Tuning a nanobody against ribosomal protein uL29

The target is large ribosomal subunit protein uL29 from the Terrabacteria group, possibly a single domain of it: MPDSARSTRDFLEQLRNSTDSELEDRIAHIQESLYNLRFRLASGQIEDPKRVRKYRKAIARIKTIQRERAMQGR

The starting nanobody, numbered sequentially along its chain: QLQLVESGGGLVQAGGSMRLSCAASGTISGYAMGWHRQAPGKQRELVARIGSLRTVYDDSVKGRFTISRDNTKNTVYLQMNSLKVEDTAVYYCAARPTNSDNPYRLGIEYWGQGTQVTVSS

In silico complex, binder last:
């Protein structure tokens, strides 16, 4: 997998080129990172809630692609 | 800076079993760890990942391979059972931090050098 995506366009391109298992991997990783972010916010280590919204948007974009594939018969 | 060293690869007959190890040079508790593989002429692909919350397997290995980790030894394992010729590949250990500020990044930060697994019929 590529090391990074710096834009929404780049991110979406990477997702479209990913296997179903790689999409599941990406969701799992983002969910774990979001869990850690929420802990850091609750403990006062950081104060930027906009990051949570970024994480949620990323998950939603992946789930949209998964749904599209399921409707097309994969 | 985490260094990852894979071991345990080799030649095995189809239907056999093999266990790969990935020794890390430092603590892995802040990372999601994974195994990827690259067969000749193909792109590197996910085999399995293990984080603190979720474990994910590629459909091609589900039910046959098990990823595990021992944080006290900073080691990740891949138990491979019921091996098939198509499992032949170089297997790479990967580490991805779980505290990234940008969820659009793939996040794999460190790769090992790989260990060859060859499954003969």
């Amino acid at each position: 997998m590529p090391d990074s995506a710096r834009s929404t366009r780049d991110f979406l391109e990477q997702l479209r080129n990913s296997t179903d298992s790689e999409l599941e991997d990406r969701i799992a990783h983002i969910q774990e990172s979001l869990y850690n972010l929420r802990f850091r916010l609750a403990s006062g280590q950081i104060e930027d809630p906009k990051r949570v919204r970024k994480y949620r948007k990323a998950i939603a974009r992946i789930k949209t692609i998964q749904r599209e594939r399921a409707m097309q018969g994969r | 800076q985490l260094q990852l060293v894979e071991s345990g690869g080799g030649l095995v007959q189809a239907g056999g079993s093999m266990r790969l190890s990935c020794a890390a040079s430092g603590t892995i508790s802040g990372y999601a760890m994974g195994w990827h593989r690259q067969a000749p002429g193909k792109q590197r692909e996910l085999v399995a990942r293990i984080g603190s919350l979720r474990t994910v397997y590629d459909d091609s290995v589900k039910g046959r391979f098990t990823i595990s980790r021992d944080n006290t030894k900073n080691t990740v394992y891949l138990q491979m059972n019921s091996l098939k010729v198509e499992d032949t590949a170089v297997y790479y250990c990967a580490a991805r931090p779980t505290n990234s500020d940008n969820p659009y990044r793939l996040g794999i930060e460190y790769w090992g050098q790989g260990t060859q697994v060859t499954v003969s019929s």

Every structure and outcome here is a computed prediction, with no binding experiment behind it.

Problem: What happens when the nanobody takes Y57E in CDR2 and I108V in CDR3?

Solution: The modelled interaction is essentially unchanged, so the starting design remains the baseline. Position 57 only grazes target S21, whether it holds tyrosine or glutamate. Shortening I108 removes a faint contact with target D3, and binder R105 leaves target S4, but these contacts appear to contribute little.

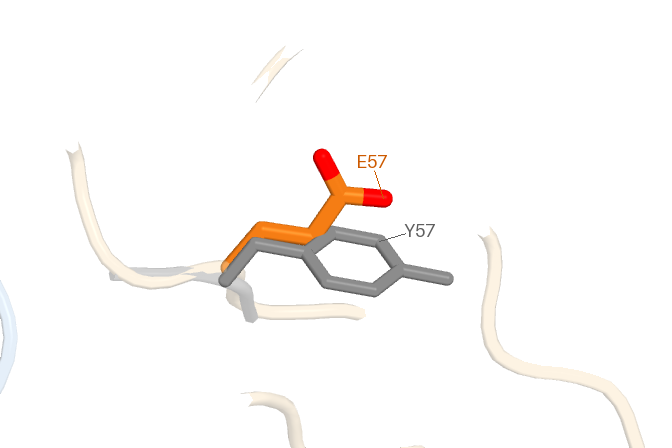
Y57E, with the old side chain gray and the new one orange; target residues, blue in close-ups, are too distant to appear here. Throughout, dashed lines are the polar contacts of just the one model drawn; the text follows the consensus of the predictions, so the two can differ.

Problem: How does the complex respond to R49H in CDR2 together with P103F in CDR3?

Solution: The calculation strongly disfavors the pair, and it is dropped. In the baseline, R49 forms salt bridges with target D25 and E32, while P103 nestles against target K54, Y55 and A58. Histidine is shorter than arginine and mostly neutral, and phenylalanine is much bulkier than proline. Either could be responsible, but the variant cannot be placed reliably on the target.

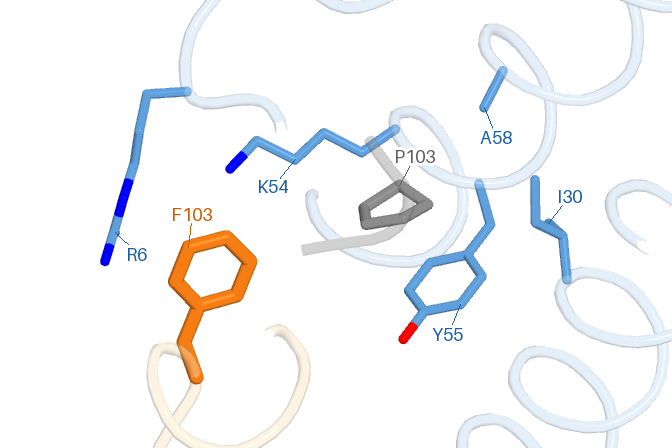
P103F laid onto the baseline pose, beside target I30, K54, Y55 and A58.

Problem: What does T98V, which swaps a hydroxyl for a methyl group in CDR3, do?

Solution: Predicted stability holds level, and the baseline stays. Valine gives up threonine's hydrogen bonding to target N36, but keeps the backbone hydrogen bond to target S33 and leans on target H29. The hydroxyl seems dispensable.

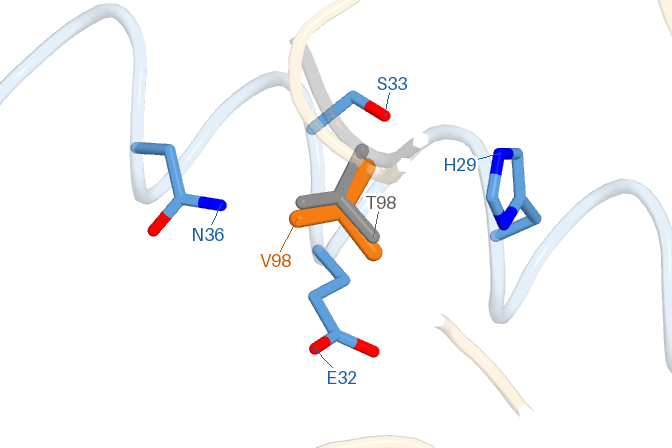
T98V among target H29, E32, S33 and N36.

Problem: What comes of combining G51E in CDR2 with R105K in CDR3?

Solution: The calculation has no real preference, so neither mutation is kept. Where glycine hardly reached the target, E51 hydrogen-bonds to target H29, but it also sits near the like charge of target E32. K105 lacks arginine's contact with target S4. The pose shifts, and gains and losses plausibly cancel.

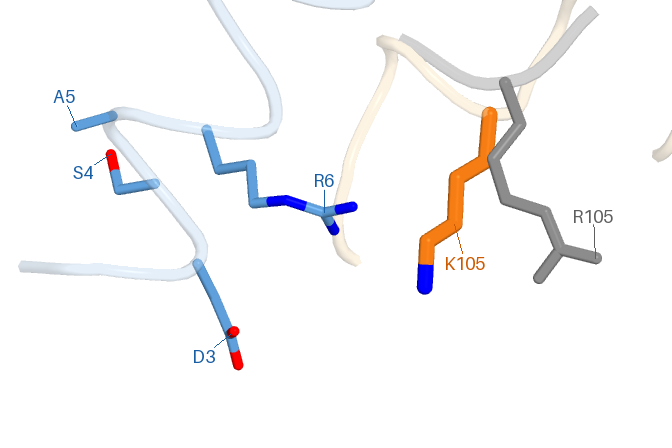
R105K near target D3, S4, A5 and R6.

Problem: How do added arginines fare, with L53R in CDR2 and T98R in CDR3?

Solution: The modelled interaction gets stronger, and this variant becomes the baseline. R53 keeps leucine's contact with target Y35 but not with E32, and R98 keeps the backbone bond to target S33 but not the bonding to N36. The nanobody shifts, bringing its Y104 against target A5, S7 and T8. Extra positive charge may suit the acidic target helix nearby, though neither mutation can be credited alone.

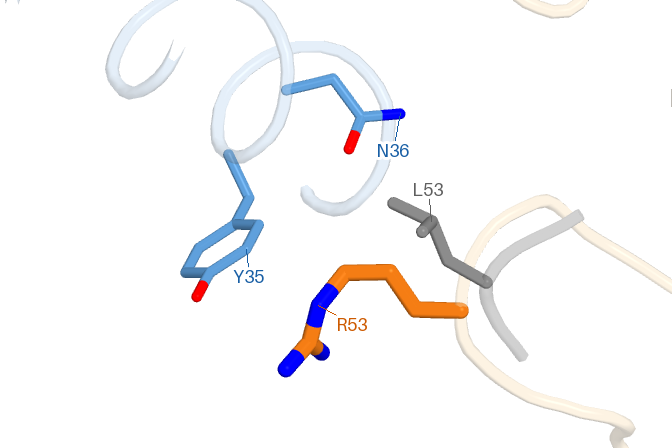
L53R beside target Y35 and N36, with the old binder laid onto the new pose.

Problem: What is the effect of placing a negative charge in CDR3 with N102D?

Solution: It is predicted to stabilize the complex and is carried forward. Asparagine only brushed target A5 and R6, whereas aspartate hydrogen-bonds to target S7. A carboxylate is a good hydrogen-bond acceptor, which may explain the gain. Binder Y104 also trades its contacts with target A5, S7 and T8 for packing against R61.

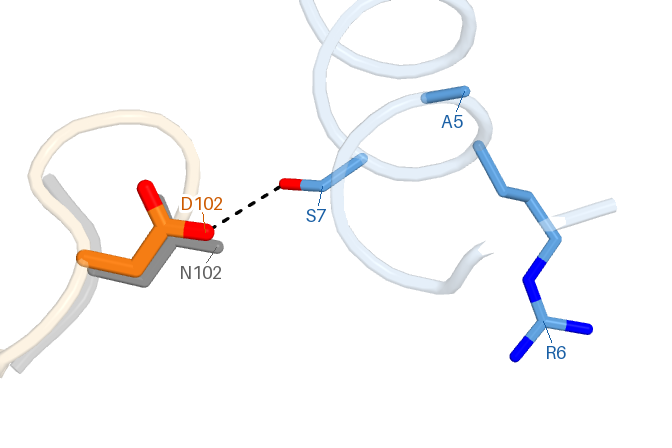
N102D with target A5, R6 and S7.

Problem: Where do R49K in CDR2 and L106W in CDR3 take the design?

Solution: The modelled interaction gets much weaker, and the baseline stands. Lysine preserves the salt bridge to target D25 but loses arginine's reach to H29 and E32. Tryptophan leaves target I30 and Y55, where leucine rested, and lies along D25, R26 and H29 in a shifted pose. The shorter cation, the bulky ring or both could be at fault.

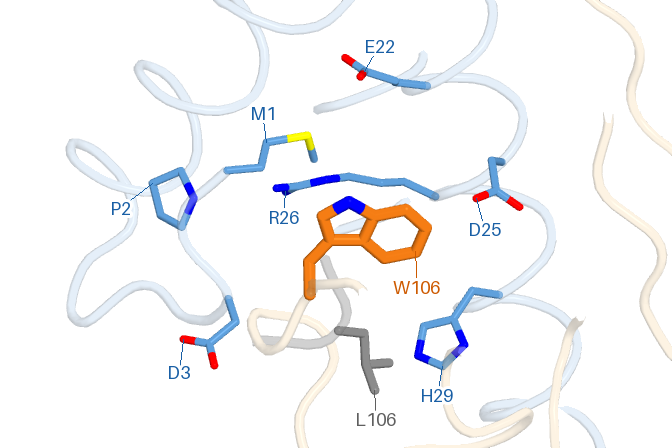
L106W with target residues including D3, D25, R26 and H29.

Problem: What if A32L in CDR1 accompanies R49Y in CDR2?

Solution: This pair is predicted to destabilize the complex severely and is discarded. No trustworthy pose emerges, so only the old contacts offer clues. Tyrosine cannot reproduce the salt bridges from R49 to target D25 and E32, and leucine may crowd the spot where alanine just reached target H29.

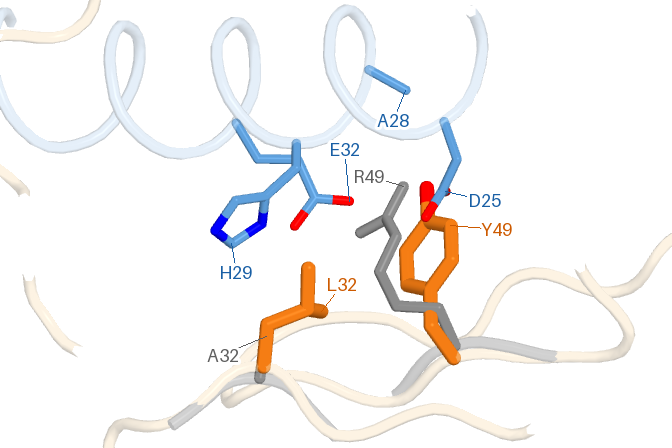
R49Y and A32L laid onto the baseline pose, near target D25, A28, H29 and E32.

Problem: How does the calculation treat S52N in CDR2 plus D102S in CDR3?

Solution: It disfavors them, leaving the baseline in place. N52 still bonds to target N36 and, through its backbone, to E32, but serine's side-chain hydrogen bond to E32 gives way to simple packing. S102 loses the bond to target S7. Each mutation sacrifices a polar contact, so either could account for the decline.

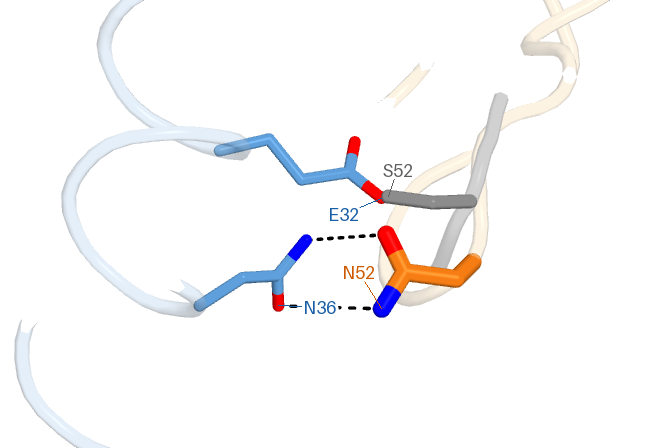
S52N next to target E32 and N36.

Problem: What follows from S52K in CDR2 and R96H in CDR3?

Solution: A large destabilization is predicted, and both are set aside. The variant has no dependable pose to inspect. In the baseline, the small S52 hydrogen-bonds to target E32 and N36, and R96 forms a salt bridge with target D25. Lysine may be too long for the first role, and histidine too weakly charged for the second.

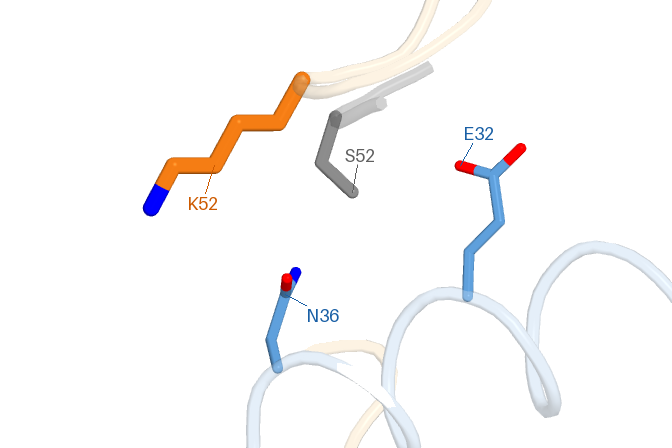
S52K laid onto the baseline pose, with target E32 and N36.

Problem: Does it matter if CDR3 trades arginine for lysine, through R96K and R98K?

Solution: The modelled interaction gets weaker, so the arginines stay. The direct contacts do not explain why: K96 still pairs with target D25 and touches H29, and K98 keeps the backbone bond to target S33. Hydrogen bonds disappear elsewhere, including that from binder S52 to target N36, suggesting a subtler change in fit.

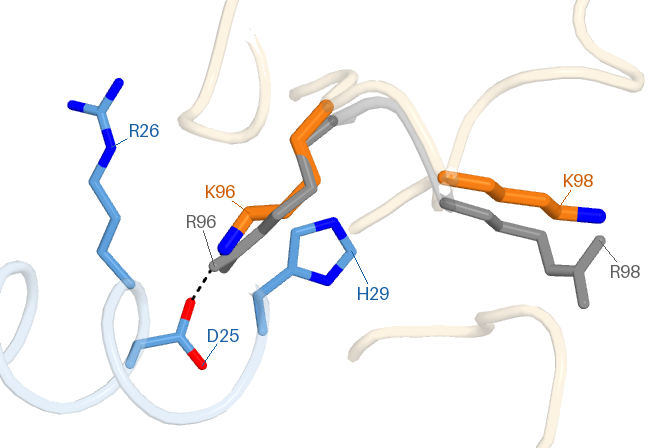
R96K and R98K with target D25, R26 and H29.

Problem: What do R98S and D102Y, both in CDR3, do together?

Solution: They are disfavored by the calculation and are not adopted. Serine maintains the backbone bond to target S33, while tyrosine exchanges aspartate's hydrogen bond to target S7 for packing against K54. CDR3 gains backbone bonds near the target's N-terminus, but these may not make up for losses such as the salt bridge from framework R44 to target E22.

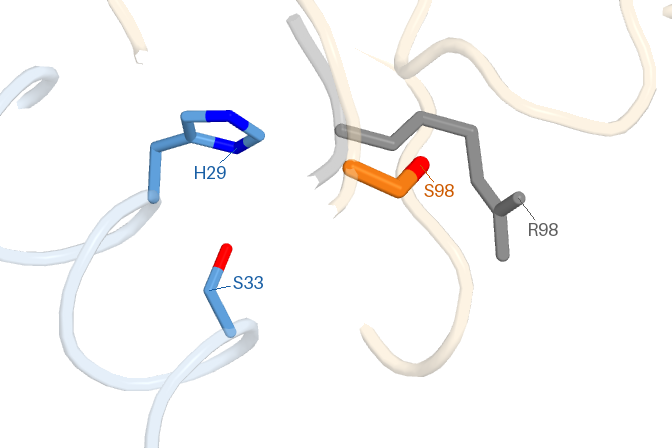
R98S alongside target H29 and S33.

Problem: What happens when L106D replaces a hydrophobic CDR3 side chain with an acid?

Solution: The predicted complex is about as stable as before, and the baseline is retained. Leucine lay against target H29, I30 and Y55, whereas aspartate merely skims Q14, R26 and H29. The nanobody repositions, and its framework L46 settles onto target S21 and E22, perhaps offsetting the lost packing.

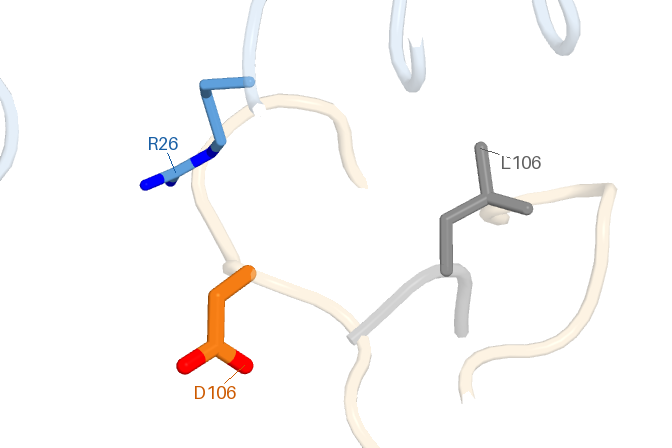
L106D near target R26, with the old binder laid onto the new pose.

Problem: How does L106D fare when paired with V56I in CDR2?

Solution: The pair is favored by the calculation, and both mutations enter the baseline. V56 had no consistent contact in the previous baseline, but the larger isoleucine rests against target E24 and D25. D106 again makes only glancing contact, and the pose again shifts. Because L106D alone was neutral, V56I probably supplies the gain, at least in this combination.

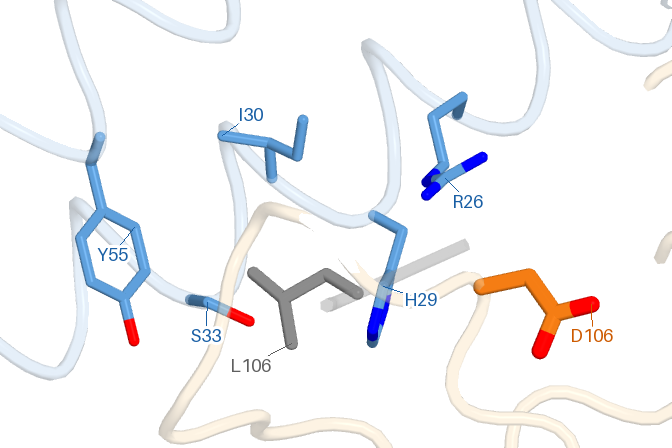
L106D with target R26, H29, I30, S33 and Y55.

Problem: What does removing an aromatic ring from CDR2 with Y57V change?

Solution: The modelled interaction is about the same, and tyrosine stays. Either residue only brushes target S21. Together with the earlier glutamate variant, this suggests that the side chain at binder position 57 has little role at the interface.

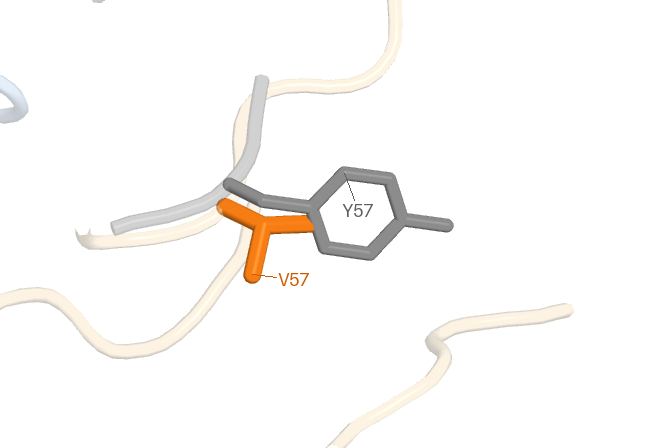
Y57V, with no target residue near enough to draw.

Problem: What results from reverting CDR2 with R53L while adding E109Y in CDR3?

Solution: The modelled interaction gets far weaker, and the variant is dropped. Leucine contacts target E32 instead of Y35, and position 109 has no lasting target contact before or after. Losing an arginine against an aromatic ring may matter, but these modest contact changes do not explain so large a decline, and E109Y could contribute.

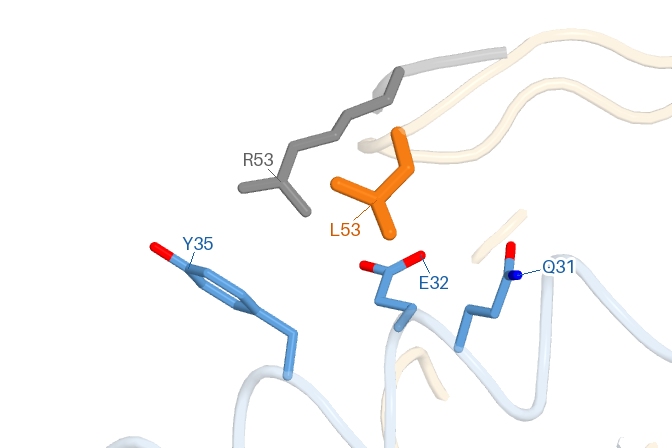
R53L beside target Q31, E32 and Y35.

Problem: How does the CDR3 mutation R96H behave on its own?

Solution: It is predicted to destabilize the complex, so R96 remains. Histidine still touches and hydrogen-bonds to target H29, but the salt bridge to target D25 is gone, a likely cause. Charge may not be the whole story, since the variant carrying K96 and K98 kept that bridge and was also disfavored.

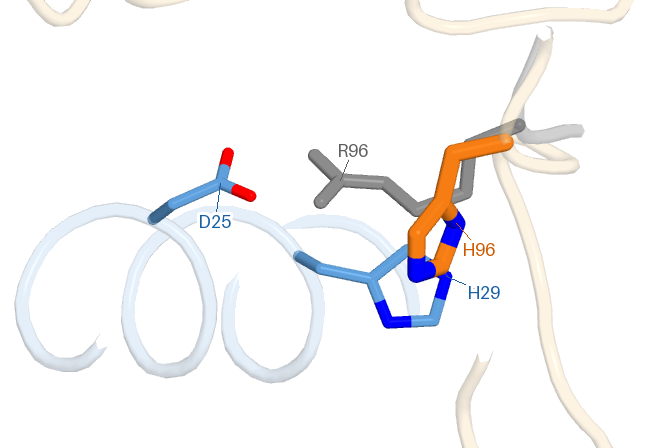
R96H with target D25 and H29.

Problem: What is the outcome of I56N in CDR2 combined with N99Q in CDR3?

Solution: The calculation heavily disfavors this variant, and the baseline is unchanged. N56 loses isoleucine's packing against target E24 and D25 and hardly reaches A28. The longer Q99 gives up the hydrogen bond to target N36 and only grazes R40. Both sites disengage, so the cost cannot be assigned to either one.

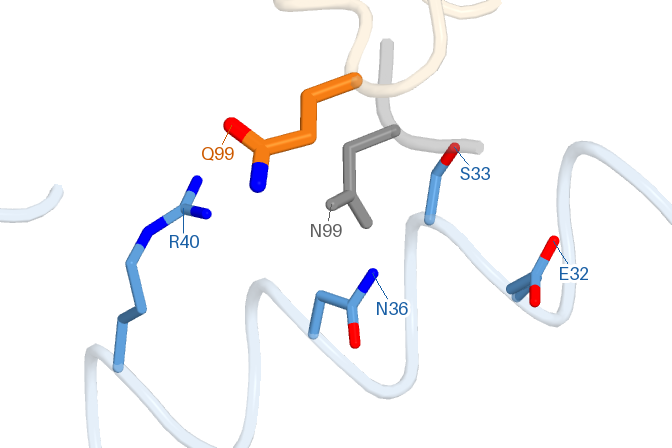
N99Q with target E32, S33, N36 and R40.

Problem: What does P103T do to CDR3 and its fit on the target?

Solution: The modelled interaction weakens, and proline is kept. Its ring sat against target I30, K54, Y55 and A58, while threonine finds no stable contact and the pose moves. Proline probably offers both a compact nonpolar surface and a backbone constraint that shapes the loop.

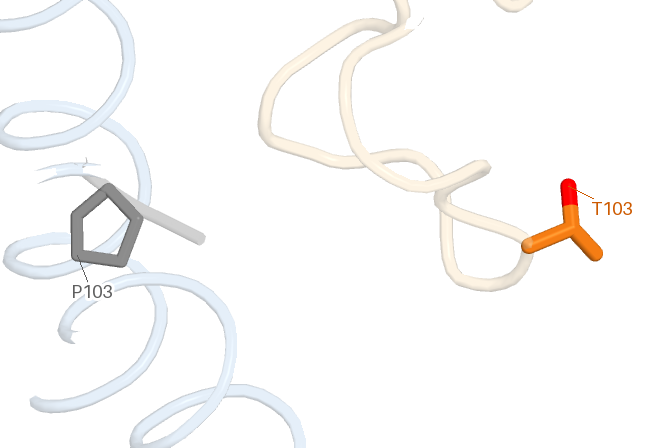
P103T, with the old binder laid onto the new pose and no target residue close enough to show.

The best design overall carries L53R, V56I, T98R, N102D and L106D. The calculation favors it far above the starting nanobody, although confidence in its predicted interface is only moderate.

Its sequence is: QLQLVESGGGLVQAGGSMRLSCAASGTISGYAMGWHRQAPGKQRELVARIGSRRTIYDDSVKGRFTISRDNTKNTVYLQMNSLKVEDTAVYYCAARPRNSDDPYRDGIEYWGQGTQVTVSS

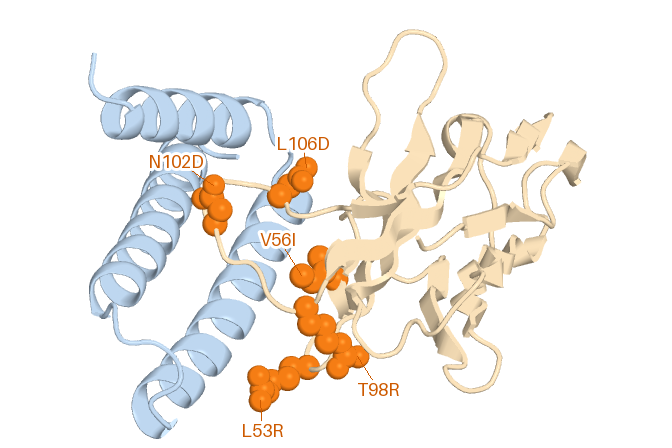
The final complex, with the target pale blue, the binder pale orange and the side chains that differ from the start as orange spheres.

So what does uL29 want from a binder? Along its acidic helix, the predictions favor arginines at binder positions 49 and 96, both paired with target D25. Around them, they favor a hydrophobic isoleucine at 56 against target E24 and D25, a small hydrogen-bonding serine at 52 facing target E32, and asparagine at 99 for target N36. Arginines at 53 and 98 are favored as a pair, with R53 resting on target Y35. Framework L46 adds packing at the start of the helix.

On the neighboring target surface, the predictions favor a compact proline at binder position 103 and aspartate at 102, which in the final model forms a salt bridge with target K54. Binder D101 pairs with target R51, and the aromatic Y104 covers target F11 and A58, though neither was mutated. Binder positions 57 and 106 appear more forgiving, and 106 accepts an acid.

The predictions argue against replacing the binder's R49 or R96, even with lysine, as well as enlarging S52, making position 56 polar, or giving up D102 or P103. Of these warnings, only those for R96 and P103 rest on a disfavored single mutation; the others are inferred from paired changes.